# An antibody Fv against a Coriobacteriia serine protease

The target is a serine protease from Coriobacteriia, possibly a single domain of it: MYEPSKIMQSFFIAGFQYHDGALALKKLKAGKKLELIAEPDNPHDPDAVAIYRKGVHLGYVPGDSNATIAQLLRFGHANVLECRIMQVDKKADPWKQVRVGIYVTDNRKQKKAE

The starting Fv, with heavy (HC) and light (LC) chains each numbered sequentially: VH: QVQLQESGPGLVKPSETLSLTCTVSGFSVDGNLWHWVRQAPGKGLEWLGVILGSESTAYNTPFTSRLTISVDTSKNQFSLKLSSVTAADTAVYYCARGFKKAFDHWGQGTLVTVSS VL: EIVLTQSPDFQSVTPKEKVTITCRASQSVGSYLHWYQQKPDQSPKLLIKHATTLESGIPSRFSGSGSGTDFTLTINSLEAEDAATYYCQQSNIYPYTFGQGTKLEIK

Structure prediction before any mutation:
Amino acid sequence: MYEPSKIMQSFFIAGFQYHDGALALKKLKAGKKLELIAEPDNPHDPDAVAIYRKGVHLGYVPGDSNATIAQLLRFGHANVLECRIMQVDKKADPWKQVRVGIYVTDNRKQKKAE
Amino acid sequence: QVQLQESGPGLVKPSETLSLTCTVSGFSVDGNLWHWVRQAPGKGLEWLGVILGSESTAYNTPFTSRLTISVDTSKNQFSLKLSSVTAADTAVYYCARGFKKAFDHWGQGTLVTVSS
Amino acid sequence: EIVLTQSPDFQSVTPKEKVTITCRASQSVGSYLHWYQQKPDQSPKLLIKHATTLESGIPSRFSGSGSGTDFTLTINSLEAEDAATYYCQQSNIYPYTFGQGTKLEIK
Repeated sequence: MYEPSKIMQSFFIAGFQYHDGALALKKLKAGKKLELIAEPDNPHDPDAVAIYRKGVHLGYVPGDSNATIAQLLRFGHANVLECRIMQVDKKADPWKQVRVGIYVTDNRKQKKAE
Repeated sequence: QVQLQESGPGLVKPSETLSLTCTVSGFSVDGNLWHWVRQAPGKGLEWLGVILGSESTAYNTPFTSRLTISVDTSKNQFSLKLSSVTAADTAVYYCARGFKKAFDHWGQGTLVTVSS
Repeated sequence: EIVLTQSPDFQSVTPKEKVTITCRASQSVGSYLHWYQQKPDQSPKLLIKHATTLESGIPSRFSGSGSGTDFTLTINSLEAEDAATYYCQQSNIYPYTFGQGTKLEIK
């Protein structure tokens, strides 16, 4: 038995109040899987990484946490990362309402399939 | 294959409520962003509002007092009600899916005429 | 709210020519600017999403560029079927808004 994925980073979703986060808040729960999309053409930050839930834009990976994630995504390595909600606090300020974790996926089973 | 189909009366009398339904196939209506957009004859597109799957809504400012968007998950439908209509509300009404901030699927549109 | 101004309002174009349509936002929309094509009596169709990304199934003669406030839709070799009205749309902030449209006709 292997140990489950180990957390690589955690942070609160940045910009949650400026996008569709407020619309989605009631449906967000710990454990829900999120999608990471690099935005290399972002005029404010070429390392910007958008966070989605089923096509709903929740916000961004914070600028001080995004460099490695952005690089992995831009070069096609999204499959080594998994992003999940760790905590939802509906009563907190918007910049502290949703904490997410970035985990390294366990690809050892895929190697056996080769 | 995702498909959206608007339905409802094509003629509405002034001061009454315009009511439309969008039937969704290929996706669950729950958990997705669903928009209403309209286009008056010969005019451009105007965003009306959005609902996220169950009940969270945002409406364009001129419509906040008259517009209701709702979802019926059992029928896989979402709906628009616009109260107190006038001739200015005559338009083709479109339902659309929001996905990653763009409108990737649109209904065919239905003309609603407000006239006596 | 964010006002999107397209240019030109109308253009009559010869097939095979390059066509450029611009969209200017009253304030930055980042890359949340999308382009739609609408033919007479049809619903809009998404062409370009996030300023530069071609939607699946759209011919490669269509391209988009820009970020922030200034955006361009380019049709590199116009075909007769491209006669339509083109709209830009921002989704950076509610309310979502559209440009006034650019009508292309074939000479």

All structures and effects on binding described here are computed predictions, not laboratory measurements.

## HC CDR3 and the light-chain loops

The first variant changes HC lysine 101 to glutamine and LC tyrosine 96 to lysine, and it is predicted to bind worse than the starting design. HC Gln101 still rests against target His57 and adds a hydrogen bond to it. LC Lys96 forms a salt bridge with target Asp20, which the tyrosine only grazes. These apparent gains do not explain the result, and neither mutation can be blamed alone. The starting design remains the reference, the best design so far and the base for the next variant.

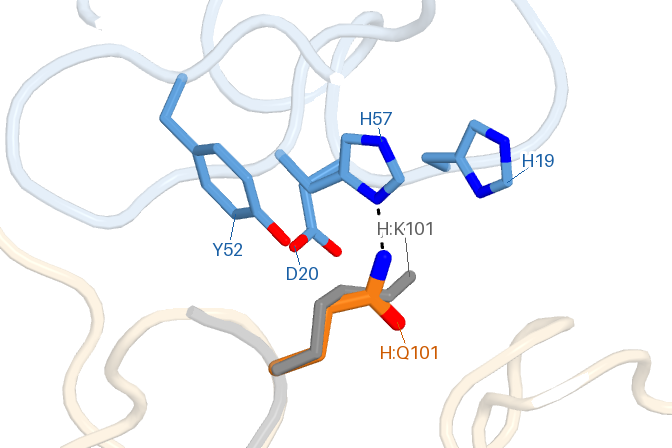
HC lysine 101 to glutamine, with the old side chain gray, the new one orange, and target His19, Asp20, Tyr52 and His57 blue. The close-ups each come from a single predicted structure, whose polar contacts are dashed; a bond that most other predictions lack is treated as absent in the text.

Mutating LC glycine 30 to valine is predicted to boost binding. Glycine has no side chain and only brushes target Pro43, whereas valine packs against target Asn42. Filling this space probably outweighs the accompanying loss of packing between LC Tyr32 and target Tyr60. This variant becomes the reference.

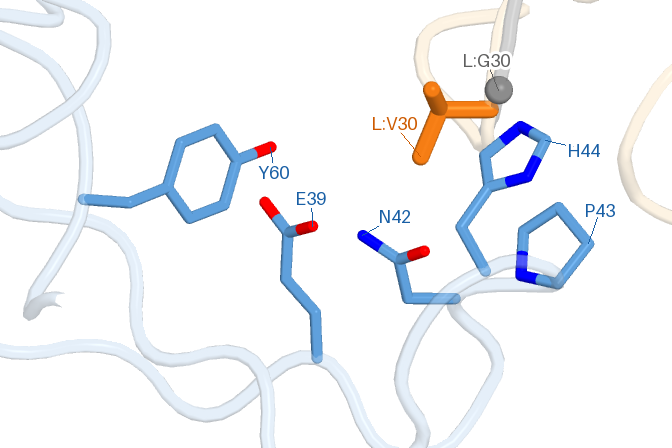
LC glycine 30 to valine, with target Glu39, Asn42, Pro43, His44 and Tyr60.

For LC tyrosine 32 to lysine, the predicted effect is negative. The tyrosine hydrogen-bonds to target Glu39, His57 and Tyr60 and lies against His57. Lysine keeps the bond to Tyr60 and forms a salt bridge with Glu39, but loses His57. Elsewhere, HC Lys101 gains a salt bridge to target Asp20. A ring that both packs and hydrogen-bonds seems to be worth more than these charge pairs, and the tyrosine stays.

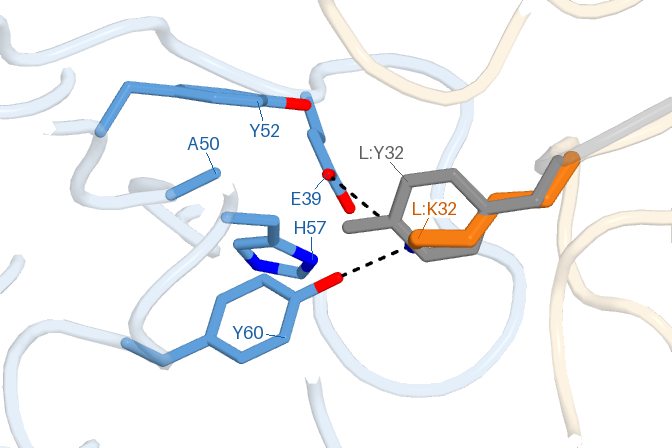
LC tyrosine 32 to lysine, with target Glu39, Ala50, Tyr52, His57 and Tyr60.

A variant combining HC threonine 57 to serine with HC lysine 100 to phenylalanine comes out ahead in the prediction. Either residue at HC 57, in CDR2, hardly reaches target Leu23. At HC 100, lysine makes a salt bridge with target Glu35 and packs against Ile37 and Tyr52, while phenylalanine lies against Glu35, Tyr52 and Gly55. The main-chain hydrogen bond to target Gly55 persists, and HC Lys101 gains packing against target Tyr52. The broad ring is a plausible source of the gain, although the mutations are not tested separately. Both enter the reference.

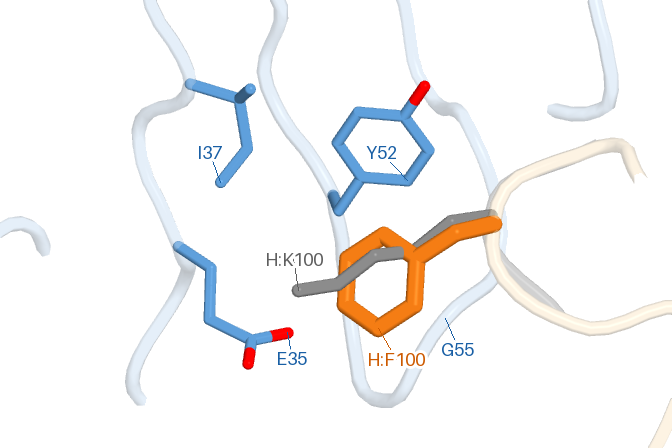
HC lysine 100 to phenylalanine, with target Glu35, Ile37, Tyr52 and Gly55.

When LC serine 31 changes to asparagine, predicted binding is essentially unchanged. Serine has only a glancing contact with target Asp41, and asparagine finds no consistent partner, suggesting that this position contributes little. The reference keeps serine.

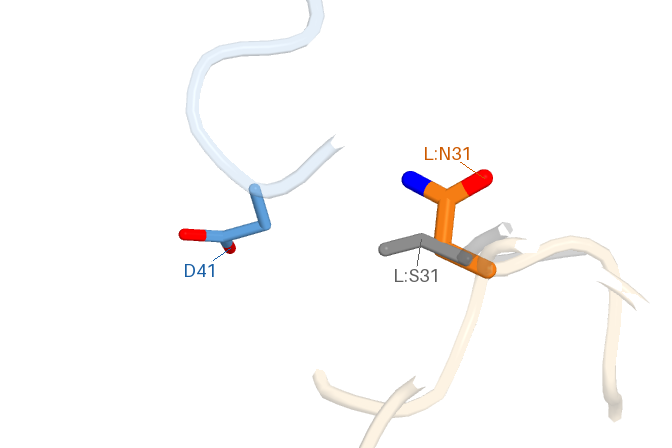
LC serine 31 to asparagine, with target Asp41.

## The heavy-chain loops and the surface around target Gly55

Changing HC phenylalanine 100 to isoleucine is predicted to diminish binding. Isoleucine preserves the main-chain bond to target Gly55 and the contact with Tyr52, but trades packing against Glu35 and Gly55 for Ile37. Hydrophobicity alone therefore seems insufficient: a flat ring may cover this surface better than a branched chain. Phenylalanine is retained.

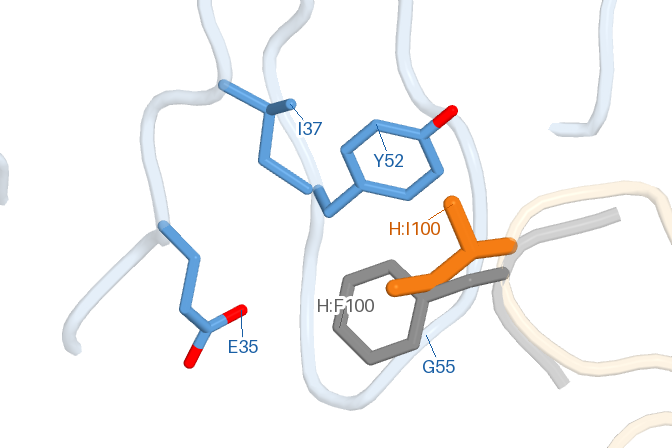
HC phenylalanine 100 to isoleucine, with target Glu35, Ile37, Tyr52 and Gly55.

With HC phenylalanine 99 to glutamine and HC lysine 101 to serine together, the variant comes out far behind in the prediction. In the reference, HC Phe99 covers target Gly55, and HC Lys101 lies against target Tyr52 and His57. The variant cannot be placed reliably on the target, so its contacts are unknown. Removing packing on both sides of HC Phe100 may undermine the loop's fit. Neither mutation is kept.

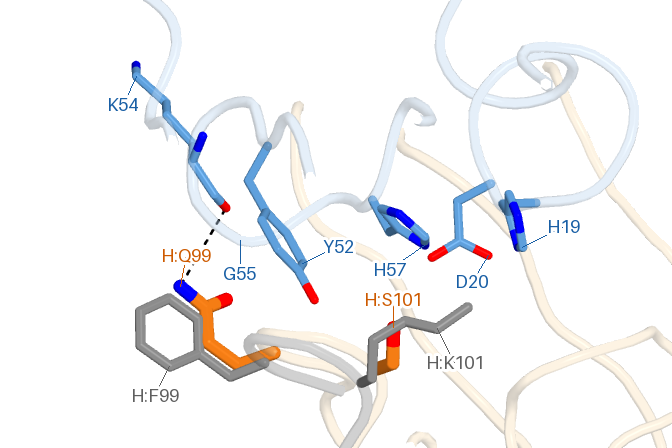
HC lysine 101 to serine and phenylalanine 99 to glutamine, with target His19, Asp20, Tyr52, Lys54, Gly55 and His57.

Pairing HC serine 56 to threonine with HC phenylalanine 100 to tyrosine has a roughly neutral predicted effect. Tyrosine keeps the phenylalanine's contacts, adds a hydrogen bond to target Glu35 and reaches Ile37. Threonine still sits against target Leu23 but loses the serine's hydrogen bond to that residue's backbone. A gain and a loss may cancel, or both may be unimportant. The reference stays as it is.

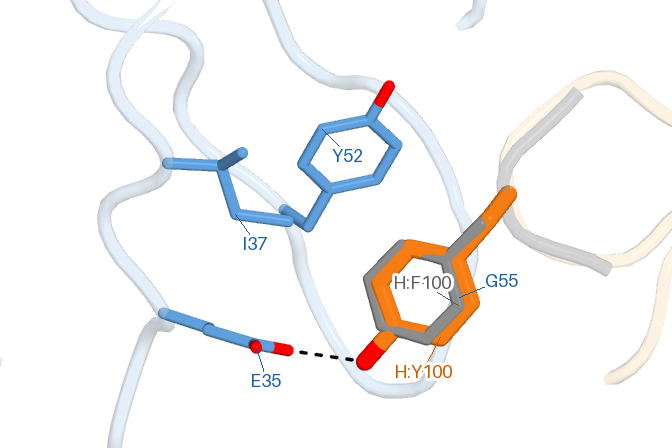
HC phenylalanine 100 to tyrosine, with target Glu35, Ile37, Tyr52 and Gly55.

Mutating HC aspartate 30 to tyrosine, in CDR1, greatly reduces predicted binding. Aspartate forms a salt bridge with target Lys27, whereas the uncharged tyrosine merely leans on it. HC Lys101 also loses its packing against target Tyr52. Charge pairing appears to matter more than bulk here, and aspartate stays.

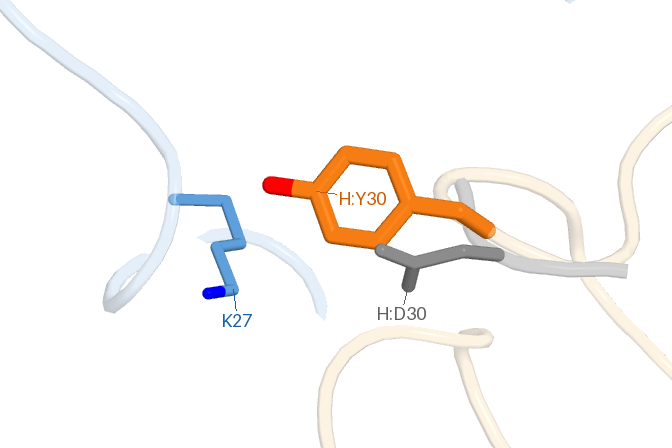
HC aspartate 30 to tyrosine, with target Lys27.

Changing HC phenylalanine 99 to histidine leaves predicted binding about the same. Packing against target Gly55 gives way to faint contacts with Lys54 and Gly55. The position apparently tolerates a smaller, more polar ring, but the mutation is not adopted.

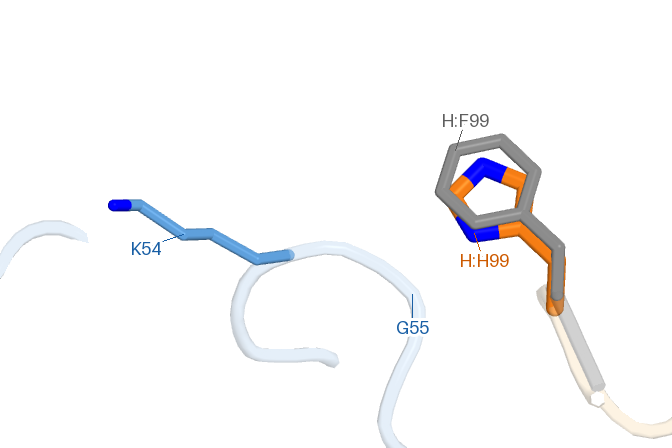
HC phenylalanine 99 to histidine, with target Lys54 and Gly55.

## The CDR3 loops near target Asp20

The variant carrying HC lysine 101 to valine is predicted to bind worse. Valine maintains packing against target His57 but no longer reaches Tyr52. Elsewhere, LC His50 gains contact with target Glu39, and LC Tyr96 hydrogen-bonds to target Asp20. Lysine's advantage may lie in its long side chain, which can span both target rings. It remains in the reference.

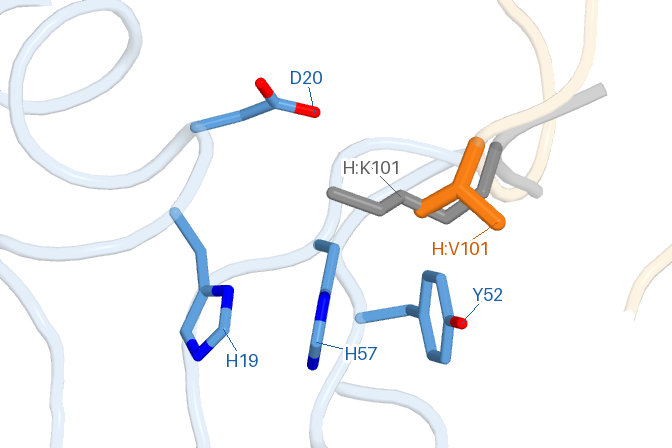
HC lysine 101 to valine, with target His19, Asp20, Tyr52 and His57.

The predicted effect of LC tyrosine 94 to phenylalanine is negative. Both rings rest on target Leu23, but phenylalanine lacks the hydroxyl that hydrogen-bonds to target Asp20. LC Tyr96 picks up a bond to Asp20, apparently without making up the difference. Because the mutation removes only the hydroxyl, it points fairly directly to that group's value. Tyrosine is kept.

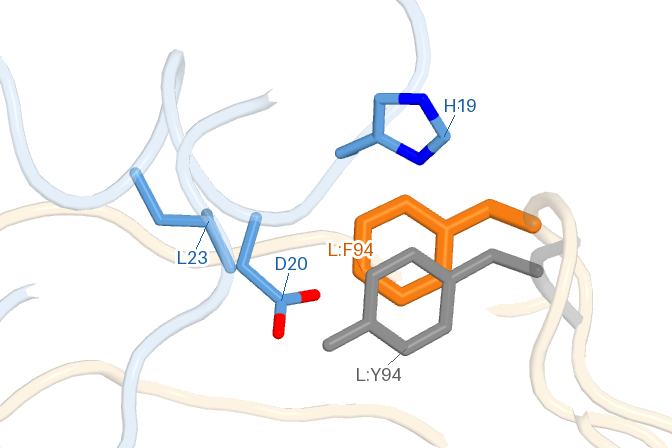
LC tyrosine 94 to phenylalanine, with target His19, Asp20 and Leu23.

## The heavy chain around the target helix and Lys54

With HC glycine 31 to aspartate, predicted binding is improved. The position's own contacts stay marginal: glycine skims target Lys27, and aspartate skims target Lys54. However, HC Asp30 gains a backbone hydrogen bond with target Lys27, and HC Leu52 now packs against that lysine. The benefit may come from added negative charge near these lysines, from a better-seated loop, or from both. This variant becomes the reference.

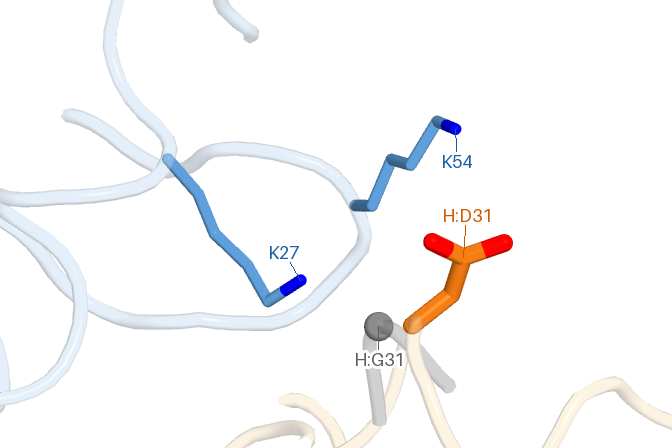
HC glycine 31 to aspartate, with target Lys27 and Lys54.

Changing HC serine 56 to tryptophan along with HC serine 57 to tyrosine is predicted to diminish binding sharply. HC Ser56 packs against target Leu23 and hydrogen-bonds to its backbone, while tryptophan scarcely meets it. HC 57 stays at the fringe of Leu23. HC Leu52 loses packing against target Lys27 and Val56, and LC Ser28 loses a hydrogen bond to target His44, although LC Val30 gains contact with target Pro43. Changes across both chains suggest that the added bulk shifts the whole Fv. Both serines stay.

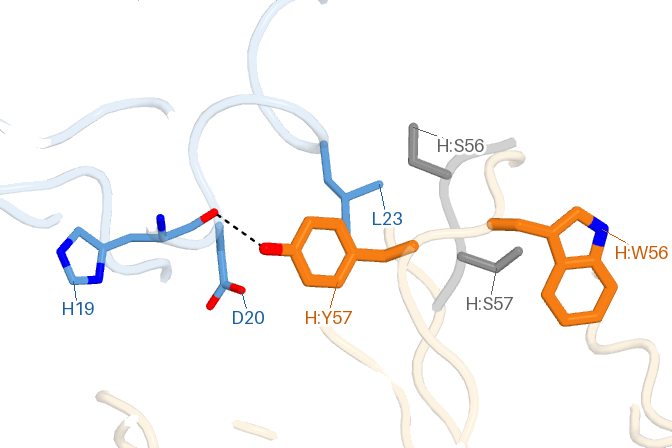
HC serine 56 to tryptophan and serine 57 to tyrosine, with the old binder laid onto the new pose beside target His19, Asp20 and Leu23.

On its own, HC lysine 101 to serine comes out behind in the prediction. In the current reference, the lysine hydrogen-bonds to target His19 as well as packing against Tyr52 and His57. Serine only grazes target Tyr52, Gly55 and His57, again suggesting a need for reach, and lysine is retained. The loss is smaller than when HC Gln99 accompanies this mutation, which hints that the glutamine adds harm, though the references differ.

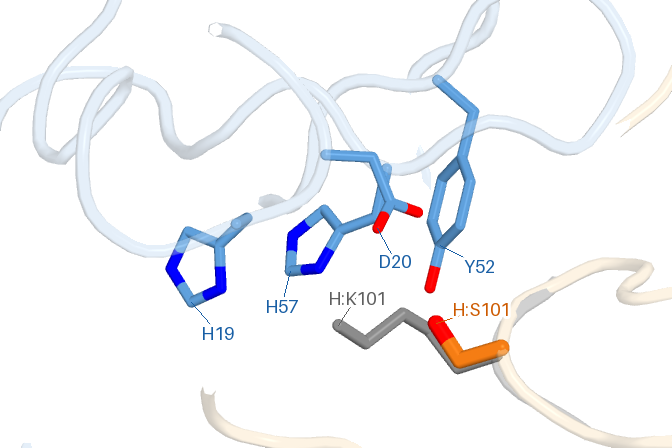
HC lysine 101 to serine, with target His19, Asp20, Tyr52 and His57.

For HC aspartate 30 to phenylalanine, predicted binding is reduced. The backbone hydrogen bond with target Lys27 survives, but ring packing replaces the salt bridge. Neighboring HC Asp31 now forms salt bridges with target Lys27 and Lys54 and packs against the latter. This partial compensation may explain why the loss is milder than with tyrosine, which is tested without HC Asp31. The mutation is discarded.

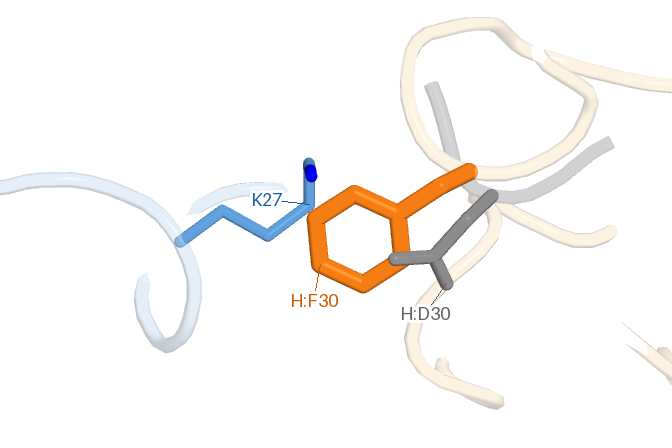
HC aspartate 30 to phenylalanine, with target Lys27.

Mutating HC aspartate 31 to arginine has a strongly negative predicted effect. An acid at the edge of target Lys54 gives way to a positive charge close to it, and HC Leu52 loses its packing against target Lys27. Repulsion is the likely cause, consistent with the predicted order of aspartate over glycine and arginine. Aspartate stays.

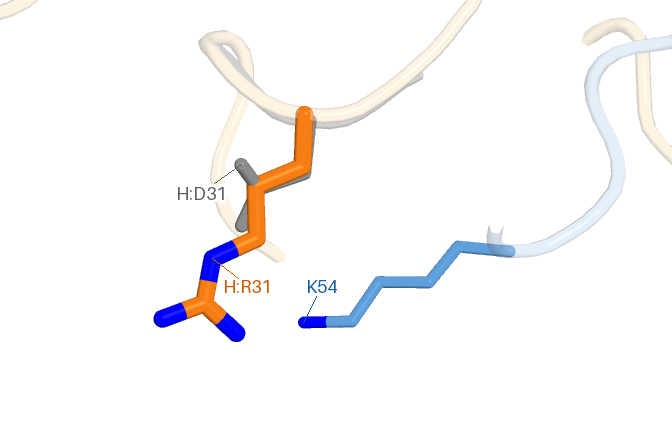
HC aspartate 31 to arginine, with target Lys54.

## The whole interface

The best design overall carries LC glycine 30 to valine, HC threonine 57 to serine, HC lysine 100 to phenylalanine and HC glycine 31 to aspartate. It is predicted to bind far better than the starting design, with a confidently modelled interface.

Its sequence is: VH: QVQLQESGPGLVKPSETLSLTCTVSGFSVDDNLWHWVRQAPGKGLEWLGVILGSESSAYNTPFTSRLTISVDTSKNQFSLKLSSVTAADTAVYYCARGFFKAFDHWGQGTLVTVSS VL: EIVLTQSPDFQSVTPKEKVTITCRASQSVVSYLHWYQQKPDQSPKLLIKHATTLESGIPSRFSGSGSGTDFTLTINSLEAEDAATYYCQQSNIYPYTFGQGTKLEIK

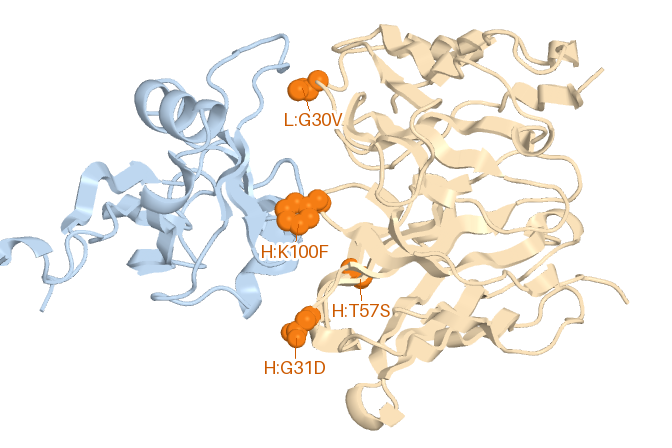
The final complex, with the target pale blue, the binder pale orange and the side chains that differ from the start as orange spheres.

Opposite the target's lysines, the predictions favor acids: HC Asp30 against target Lys27 and HC Asp31 near target Lys54. HC Glu55 likewise pairs with target Lys26, though no variant tests it. Around target Tyr52, Gly55 and His57, they favor an aromatic ring at HC 100 and the long lysine at HC 101, with phenylalanine or histidine at HC 99.

On the light chain, the predictions favor tyrosines at LC 32 and LC 94, which combine packing with hydrogen bonds to target Glu39 and Asp20 respectively, and valine over glycine at LC 30. Beside target Leu23, they favor keeping HC 56 and HC 57 small.

The changes to avoid, by the same predictions, are aromatic rings at HC 30, positive charge at HC 31, short side chains at HC 101, paired bulky residues at HC 56 and HC 57, and loss of the LC Tyr94 hydroxyl. A new salt bridge or hydrogen bond is not enough to justify a mutation, since several variants gain one and are still predicted to bind worse.